The surface this nanobody covered, on a response regulatory domain-containing protein from Alphaproteobacteria, was a largely hydrophobic patch spanning helix, strand and loop, with charged side chains at its edges. All structures and binding outcomes here were predicted by computer, and none came from an assay.

Target: MSPDPVERAPTDRRHKIIMAVDDQAETLLLIQSFVESAGYAFIGARRGREAVTLTDRMVPRLILLDVQMPLIDGFETCRLLRTNPALKSVPIAFLTARKTAEDVTQGLSAGGNDFIVKPFDPDKLLERIDYWVNRRSR

Starting nanobody: QVQLVESGGGLVQAGDSLRLSCAASGRTSSIQIYGWFRQAPGKERERVASILADGSVTDYADSVKGRFTISRDNAKRTLYLQMNTLKPEDTAVYYCAAFSILEGDYWGQGTQVTVSS

Predicted starting complex, target first:
């Protein structure tokens, strides 16, 4: 009996930090639950300035970044994060209520890599997370 | 609140090893990240190493990778920094830190490490 192909090529999610930045605490708790249940480590931030500070302390493997936040928004936060050389290659995926052409243009200009529309399905969110976490296999 | 007390600093020669300890007391349940930082005279404080509070992930500054190891003993509530192959440029005051989104940052008083050539 052959091993299940999934067992033969498992992605090691341990020791990889998913960071989520969202001003809604309930959203952070949901994302935390999804990613920790899948085996990832998690750091949450409720504001863009907190995300900048936390990434100076610990470099995540992927950042999920809400667009609409008070004080500095997700696009401005992304620009600030990209000024940190340690984050140059870290994927940043925006969380957004809708995906307009203007938002895509702003997000790409700010240095973002992806857009995930809220509300999100847990399994589809994890698929997008796994994709970005494993993108640098070469 | 949280109190952090460093120990283990001293004067050593280049190539030596040294182990720093940081005892944490108080209510630590909200701490997300522990870290070691250092500050040489006239320079800004810089991150040396960090560890998630559950011990699952560590991260290091490039200048210390392969030489320094951060670890934590949950039973003793103690954070460690094992420093091997020390260099004169490692000379600094070393600070233990604990970070919480809810409560903010906690810092120890620092311990001096001096590495002579």
């Amino acid at each position: 009996m052959s091993p299940d192909p999934v067992e033969r090529a498992p992605t090691d999610r341990r020791h990889k930090i998913i960071m989520a930045v969202d001003d809604q605490a309930e959203t952070l708790l949901l994302i935390q639950s999804f990613v920790e249940s899948a085996g990832y480590a998690f750091i949450g931030a409720r504001r863009g300035r907190e995300a900048v500070t936390l990434t100076d302390r610990m470099v995540p493997r992927l950042i999920l970044l809400d667009v609409q936040m008070p004080l500095i928004d997700g696009f401005e936060t992304c620009r600030l994060l990209r000024t940190n050389p340690a984050l140059k290659s870290v994927p940043i995926a925006f969380l957004t209520a809708r995906k307009t052409a203007e938002d895509v243009t702003q997000g790409l200009s700010a240095g973002g890599n992806d857009f995930i529309v809220k509300p999100f399905d847990p399994d589809k969110l994890l698929e997008r997370i796994d994709y970005w976490v494993n993108r640098r296999s070469r | 609140q949280v109190q952090l007390v460093e120990s283990g600093g001293g004067l050593v020669q280049a190539g030596d090893s040294l182990r720093l300890s940081c005892a944490a007391s108080g209510r630590t349940s909200s701490i997300q990240i522990y870290g070691w930082f250092r500050q040489a005279p006239g320079k800004e404080r810089e991150r040396v190493a960090s560890i998630l509070a559950d011990g699952s992930v560590t991260d290091y500054a490039d200048s210390v990778k392969g030489r320094f190891t951060i670890s934590r003993d949950n039973a003793k509530r103690t954070l460690y920094l094992q420093m091997n192959t020390l260099k004169p440029e490692d000379t600094a005051v070393y600070y233990c830190a604990a970070f919480s989104i809810l409560e903010g940052d906690y810092w120890g008083q620092g311990t001096q490490v001096t590495v002579s050539s």

Numbering is sequential along each chain, not an antibody scheme, and residues are the nanobody's unless labelled as the target's. Each mutant was compared with the parent sequence, meaning the best design up to then.

The first mutant had aspartate in place of Ile51, which grazed target Met58, and arginine in place of Asp105, a CDR3 residue salt-bridged to target Arg57. Predicted affinity was far lower, and no reliable complex emerged. Charge repulsion at 105 or a partly buried charge at 51 could explain it.

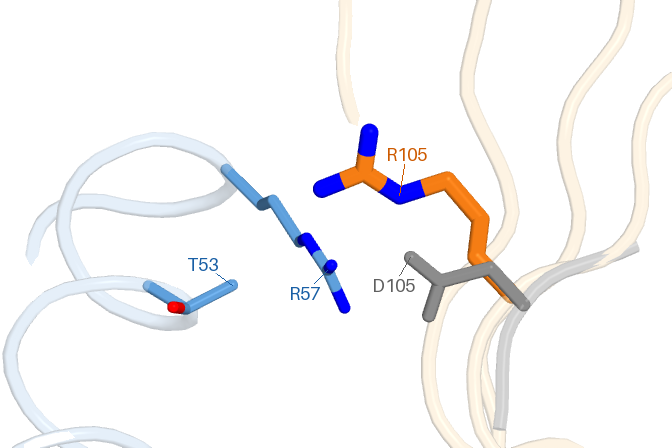
Arginine in place of Asp105, overlaid on the parent pose, with the old side chain gray, the new one orange, and target Thr53 and Arg57 blue. In every panel, a dashed line is a polar contact in that particular model; some don't hold up in repeat predictions, and the text doesn't count them.

Next came glutamate in place of both Asp105 and Ser56, a CDR2 residue brushing target His15 and Ala41. The predicted loss was large, with docking uncertain. Keeping the negative charge at 105 was not enough, though either replacement could have been responsible.

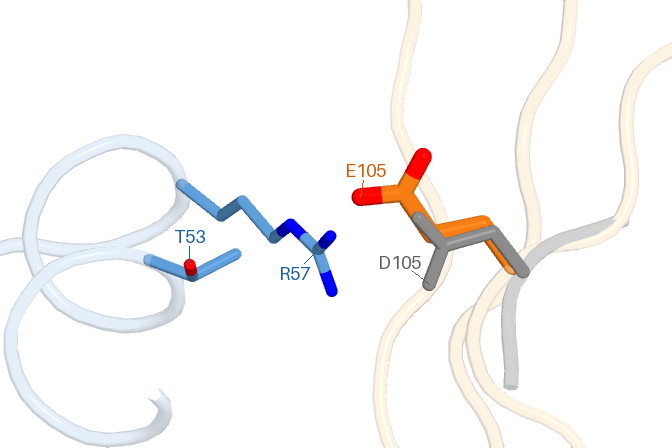
Glutamate in place of Asp105, overlaid near target Thr53 and Arg57.

The third mutant put serine in place of Gly55, which had no lasting contact, proline in place of Ser56, and leucine in place of Ile101, which rested against target Glu50 and Leu54. Predicted affinity was higher, and this became the parent sequence. Leu101 kept the same partners, neither Ser55 nor Pro56 steadily touched the target, and Val57 left target Met58, so the contacts did not explain the gain.

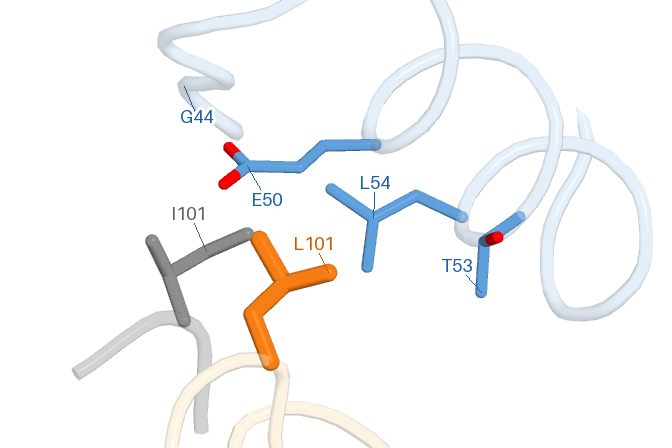
Leucine in place of Ile101, with target Glu50, Thr53 and Leu54.

Methionine in place of Thr58, which skimmed target Met58, was paired with glutamate in place of the salt-bridging Asp105. A predicted loss followed. Both contacts survived, leaving the cause unclear.

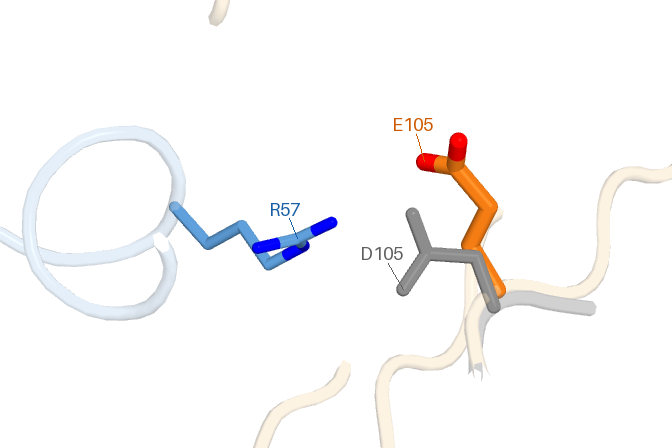
Glutamate in place of Asp105, beside target Arg57.

In CDR2, tryptophan went in place of Leu52, which nestled against target Ile17, Ile43 and Met58, and leucine in place of Asp59, which hydrogen-bonded to the backbone of target Val59. Predicted affinity fell sharply, with no dependable binding pose. Tryptophan may have been too bulky, and a leucine side chain cannot form that hydrogen bond.

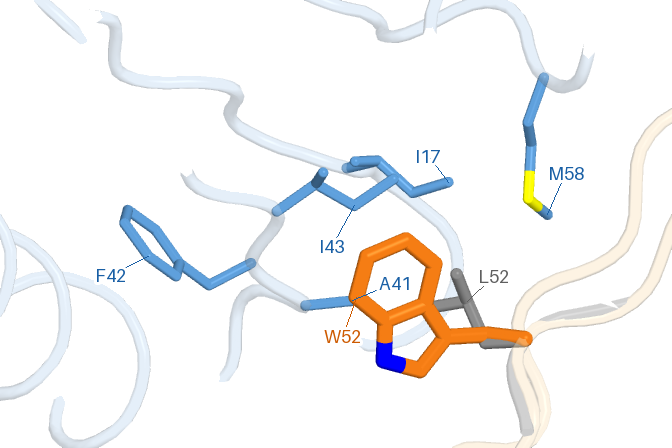
Tryptophan in place of Leu52, overlaid near target Ile17, Ile43 and Met58.

Tyrosine in place of Leu52 was then tried alone against the same hydrophobic cluster. The result was a large predicted loss and no convincing complex. This implicated position 52 directly, probably because a rigid ring could not fit where leucine had.

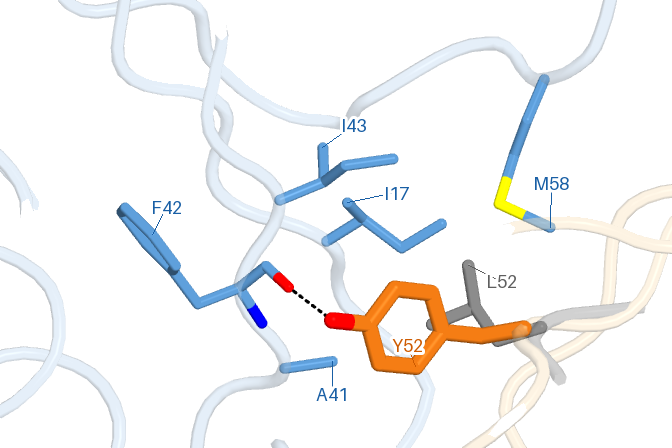
Tyrosine in place of Leu52, among target Ile17, Ile43 and Met58.

Another mutant had isoleucine in place of both Asp59, the partner of target Val59, and Leu101, which lay on target Glu50 and Leu54, plus tryptophan in place of Phe99, which leaned on target Arg57. Predicted affinity was much lower, and the pose was unresolved. A missing hydrogen bond at 59 or crowding at 99 seemed plausible, since isoleucine had been accommodated at 101 before.

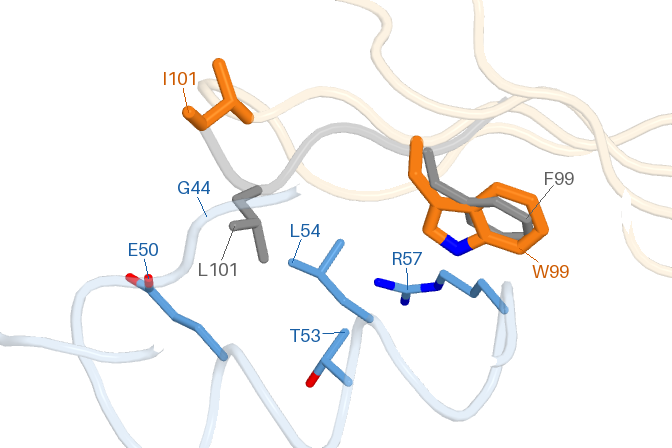
Isoleucine in place of Leu101 and tryptophan in place of Phe99, overlaid near target Glu50, Leu54 and Arg57.

Three neighbours of target Met58 changed together: histidine in place of Ile33 in CDR1, tryptophan in place of Leu52, and tyrosine in place of Asp59. This brought a steep predicted loss without a trustworthy pose. The rings may have overfilled the space around that methionine.

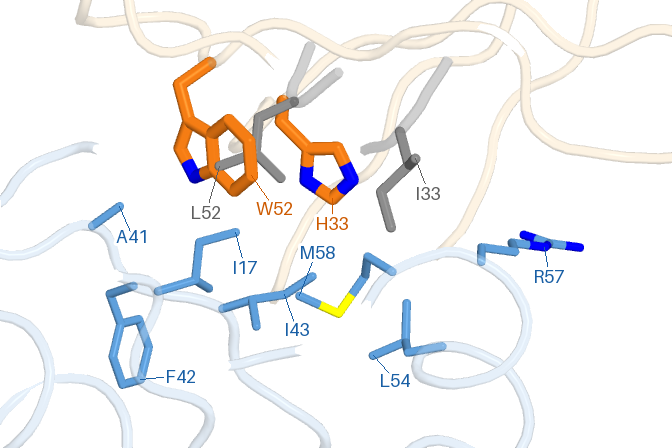
Tryptophan in place of Leu52 and histidine in place of Ile33, with target Ile17, Ile43 and Met58.

Where CDR3 met the target helix bearing Glu50, Leu54 and Arg57, alanine went in place of Phe99, phenylalanine in place of Leu101, and glutamate in place of Asp105. Predicted affinity was far lower, and the nanobody could not be placed reliably. Removing bulk at one spot while adding it nearby probably spoiled the fit.

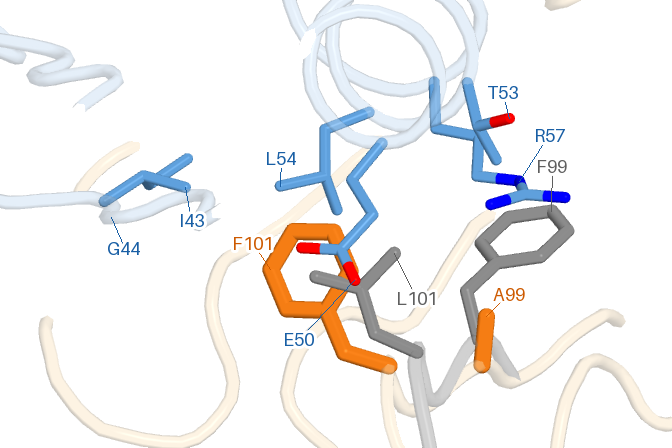
Phenylalanine in place of Leu101 and alanine in place of Phe99, overlaid near target Glu50, Leu54 and Arg57.

Alanine in place of Val57 shortened a CDR2 side chain that contacted target His15, Ile17 and Ala41. The predicted gain was large, making this the parent sequence. Ala57 retained only target Ile17, but the backbones of Pro56 and Thr58 now hydrogen-bonded to target His15, and Ile33 reached target Ile43. The smaller residue apparently let the loop settle, outweighing the contacts lost by Leu52 with target Ile43 and Met58, and by Asp59 with target Met58.

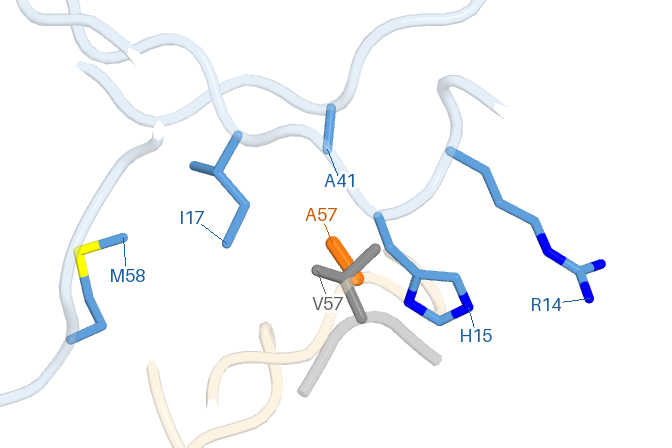
Alanine in place of Val57, with target His15, Ile17 and Ala41.

Asparagine in place of Ser50, which touched target Met58 and hydrogen-bonded to the backbone of target Arg57, accompanied tyrosine in place of Leu52, now resting on target Ile17. Predicted affinity dropped steeply, leaving no credible pose. Tyrosine had done this alone earlier, so asparagine's share was unknown.

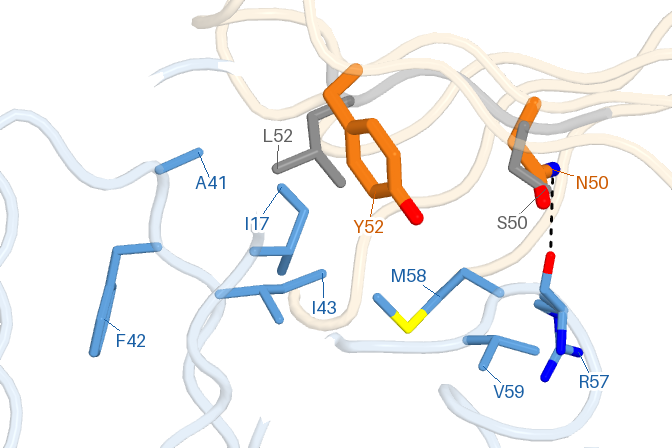
Tyrosine in place of Leu52 and asparagine in place of Ser50, with target Ile17, Arg57 and Met58.

The following mutant carried valine in place of Ile31, which lacked a stable contact, and glutamate in place of Leu101, which covered target Glu50, Thr53 and Leu54. Predicted affinity was lower, although Ala57 picked up target His15. Glu101 touched only target Glu50, suggesting a cost from both adjacent negative charges and lost hydrophobic contact.

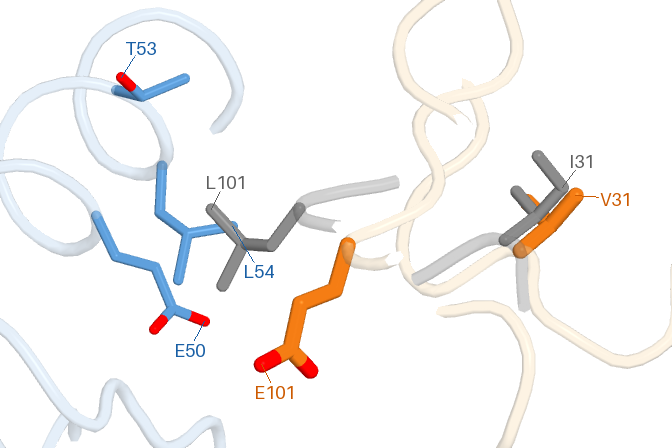
Glutamate in place of Leu101 and valine in place of Ile31, with target Glu50, Thr53 and Leu54.

Leucine went in place of Gln32, which grazed target Leu54, alanine in place of Leu52, on target Ile17, and aspartate in place of Pro56, whose backbone bonded to target His15. The predicted loss was large. Leu32 settled on target Leu54 and Ala52 on target Met58, but position 52 lost target Ile17, Asp56 disengaged, and Ile33 left target Ile43. The new contacts apparently could not compensate.

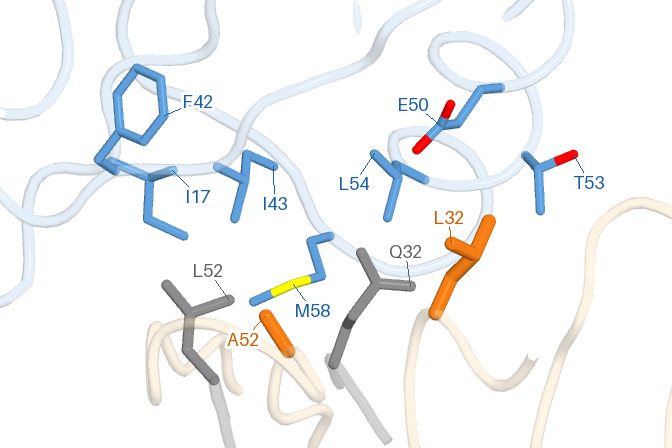
Alanine in place of Leu52 and leucine in place of Gln32, with target Ile17, Leu54 and Met58.

Glycine in place of Ser50 and leucine in place of Asp59 changed the side chains bonded to the target backbone at Arg57 and Val59. Predicted affinity came out far lower. Gly50 made no lasting contact, Leu59 met target Ile17 and Met58, and framework Arg47 bonded to the backbone of target Asp56. The original hydrogen bonds were probably worth more.

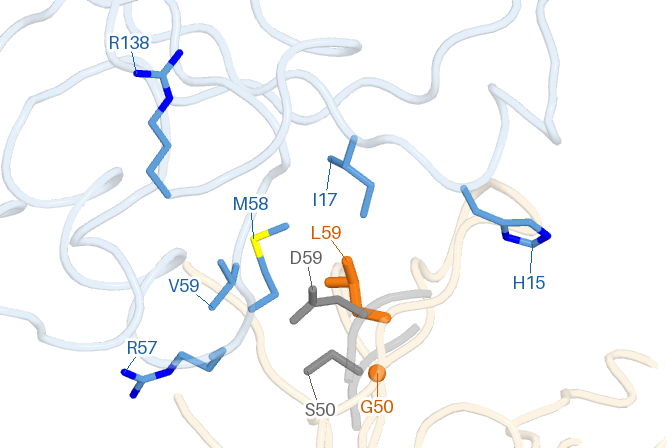
Leucine in place of Asp59 and glycine in place of Ser50, with target Ile17, Arg57, Met58 and Val59.

Then came aspartate in place of Ser50, beside target Arg57, glutamine in place of Thr58, now bonded to target His15, and phenylalanine in place of Leu101, on the target helix. A large predicted loss resulted, with no well-defined complex. All three added bulk at existing contacts, so the cause could not be isolated.

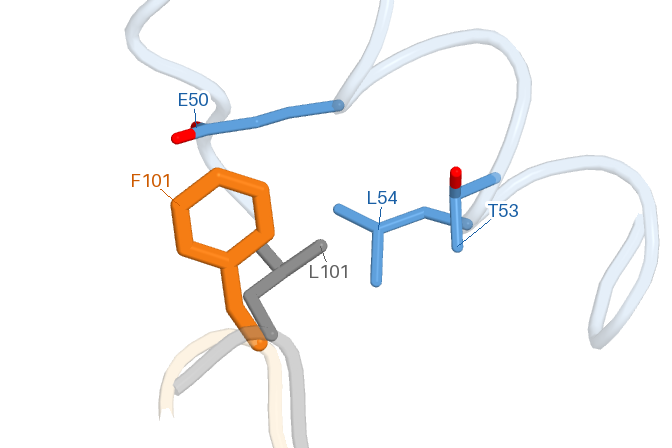
Phenylalanine in place of Leu101, overlaid near target Glu50, Thr53 and Leu54.

Threonine in place of Ser55, which brushed target Ala41, was combined with tyrosine in place of the helix-facing Leu101. Predicted affinity was much lower. Thr55 kept its faint contact, while Tyr101 held target Glu50 but lost target Thr53 and Leu54, suggesting that the ring fitted poorly.

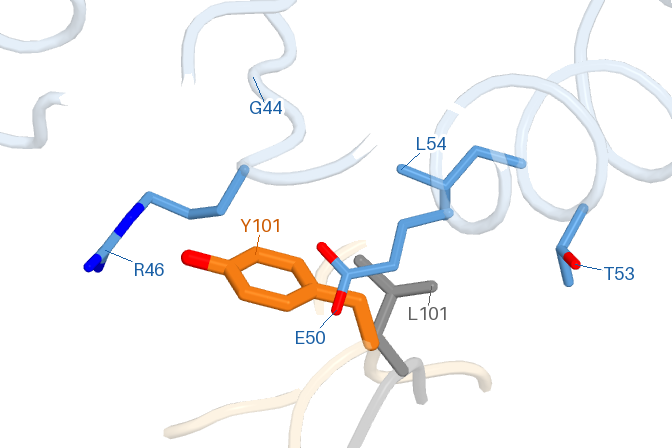
Tyrosine in place of Leu101, with target Glu50, Thr53 and Leu54.

Serine went in place of Pro56, bonded through its backbone to target His15, and glycine in place of Ala57, which sat against target Ile17. This gave a predicted gain and a new parent sequence. Both residues only skimmed the target, while Thr58 exchanged its earlier hydrogen bonds with target His15 for a backbone-to-backbone one, and Arg47 left target Arg57. Added flexibility from either replacement may have let the main chains pair.

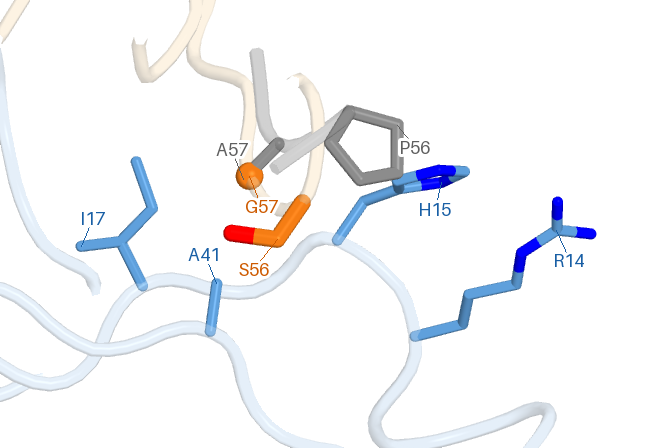
Glycine in place of Ala57 and serine in place of Pro56, with target His15, Ile17 and Ala41.

Aspartate in place of Gly57 put a charge where the loop lightly touched target His15, Ile17 and Ala41. Predicted affinity was far lower, with no reliable docking. There was probably too little room or water there for a carboxylate.

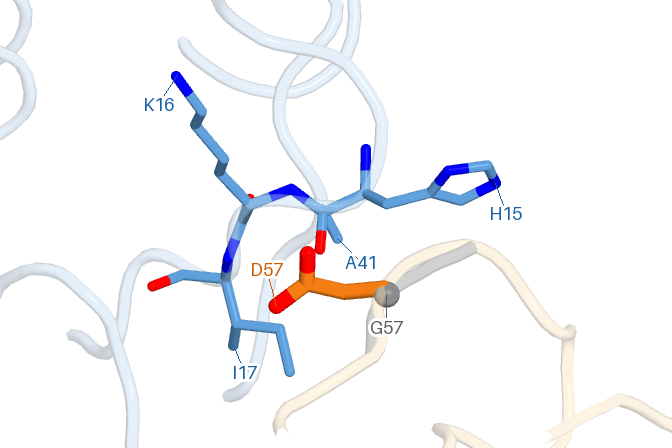
Aspartate in place of Gly57, overlaid near target His15, Ile17 and Ala41.

The best design overall had serine in place of Gly55, glycine in place of Val57 and leucine in place of Ile101, with position 56 back to serine. Its interface was confidently modelled, and its predicted affinity was far higher than at the start.

Final nanobody: QVQLVESGGGLVQAGDSLRLSCAASGRTSSIQIYGWFRQAPGKERERVASILADSSGTDYADSVKGRFTISRDNAKRTLYLQMNTLKPEDTAVYYCAAFSLLEGDYWGQGTQVTVSS

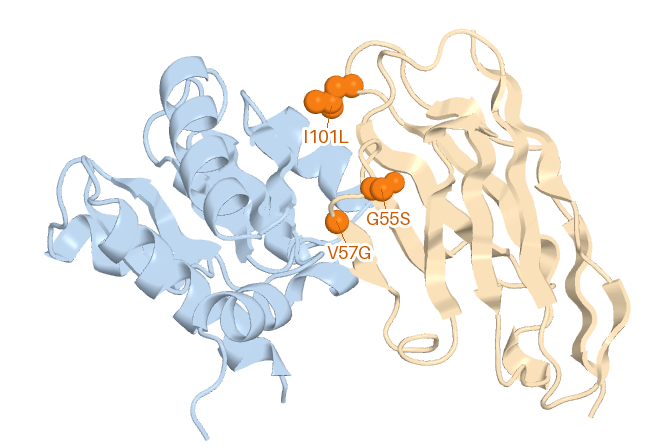
The final complex, with the target pale blue, the nanobody pale orange, and side chains differing from the start as orange spheres.

Against this target, the predictions favored a very small residue at 57, with the Thr58 backbone bonded to target His15. They favored aliphatic side chains on the hydrophobic patch: Ile33 on target Ile43 and Met58, Leu52 on target Ile17, and Leu101 on target Glu50, Thr53 and Leu54. They also favored keeping Ser50 and Asp59 bonded to the target backbone, and Phe99 and Asp105 around target Arg57, although these four were only ever changed alongside other residues. The clearest things to avoid were an aromatic ring at 52 and aspartate at 57. Combined replacements also argued against rings or negative charge at 101, hydrophobic residues at 59, and glutamate or arginine at 105.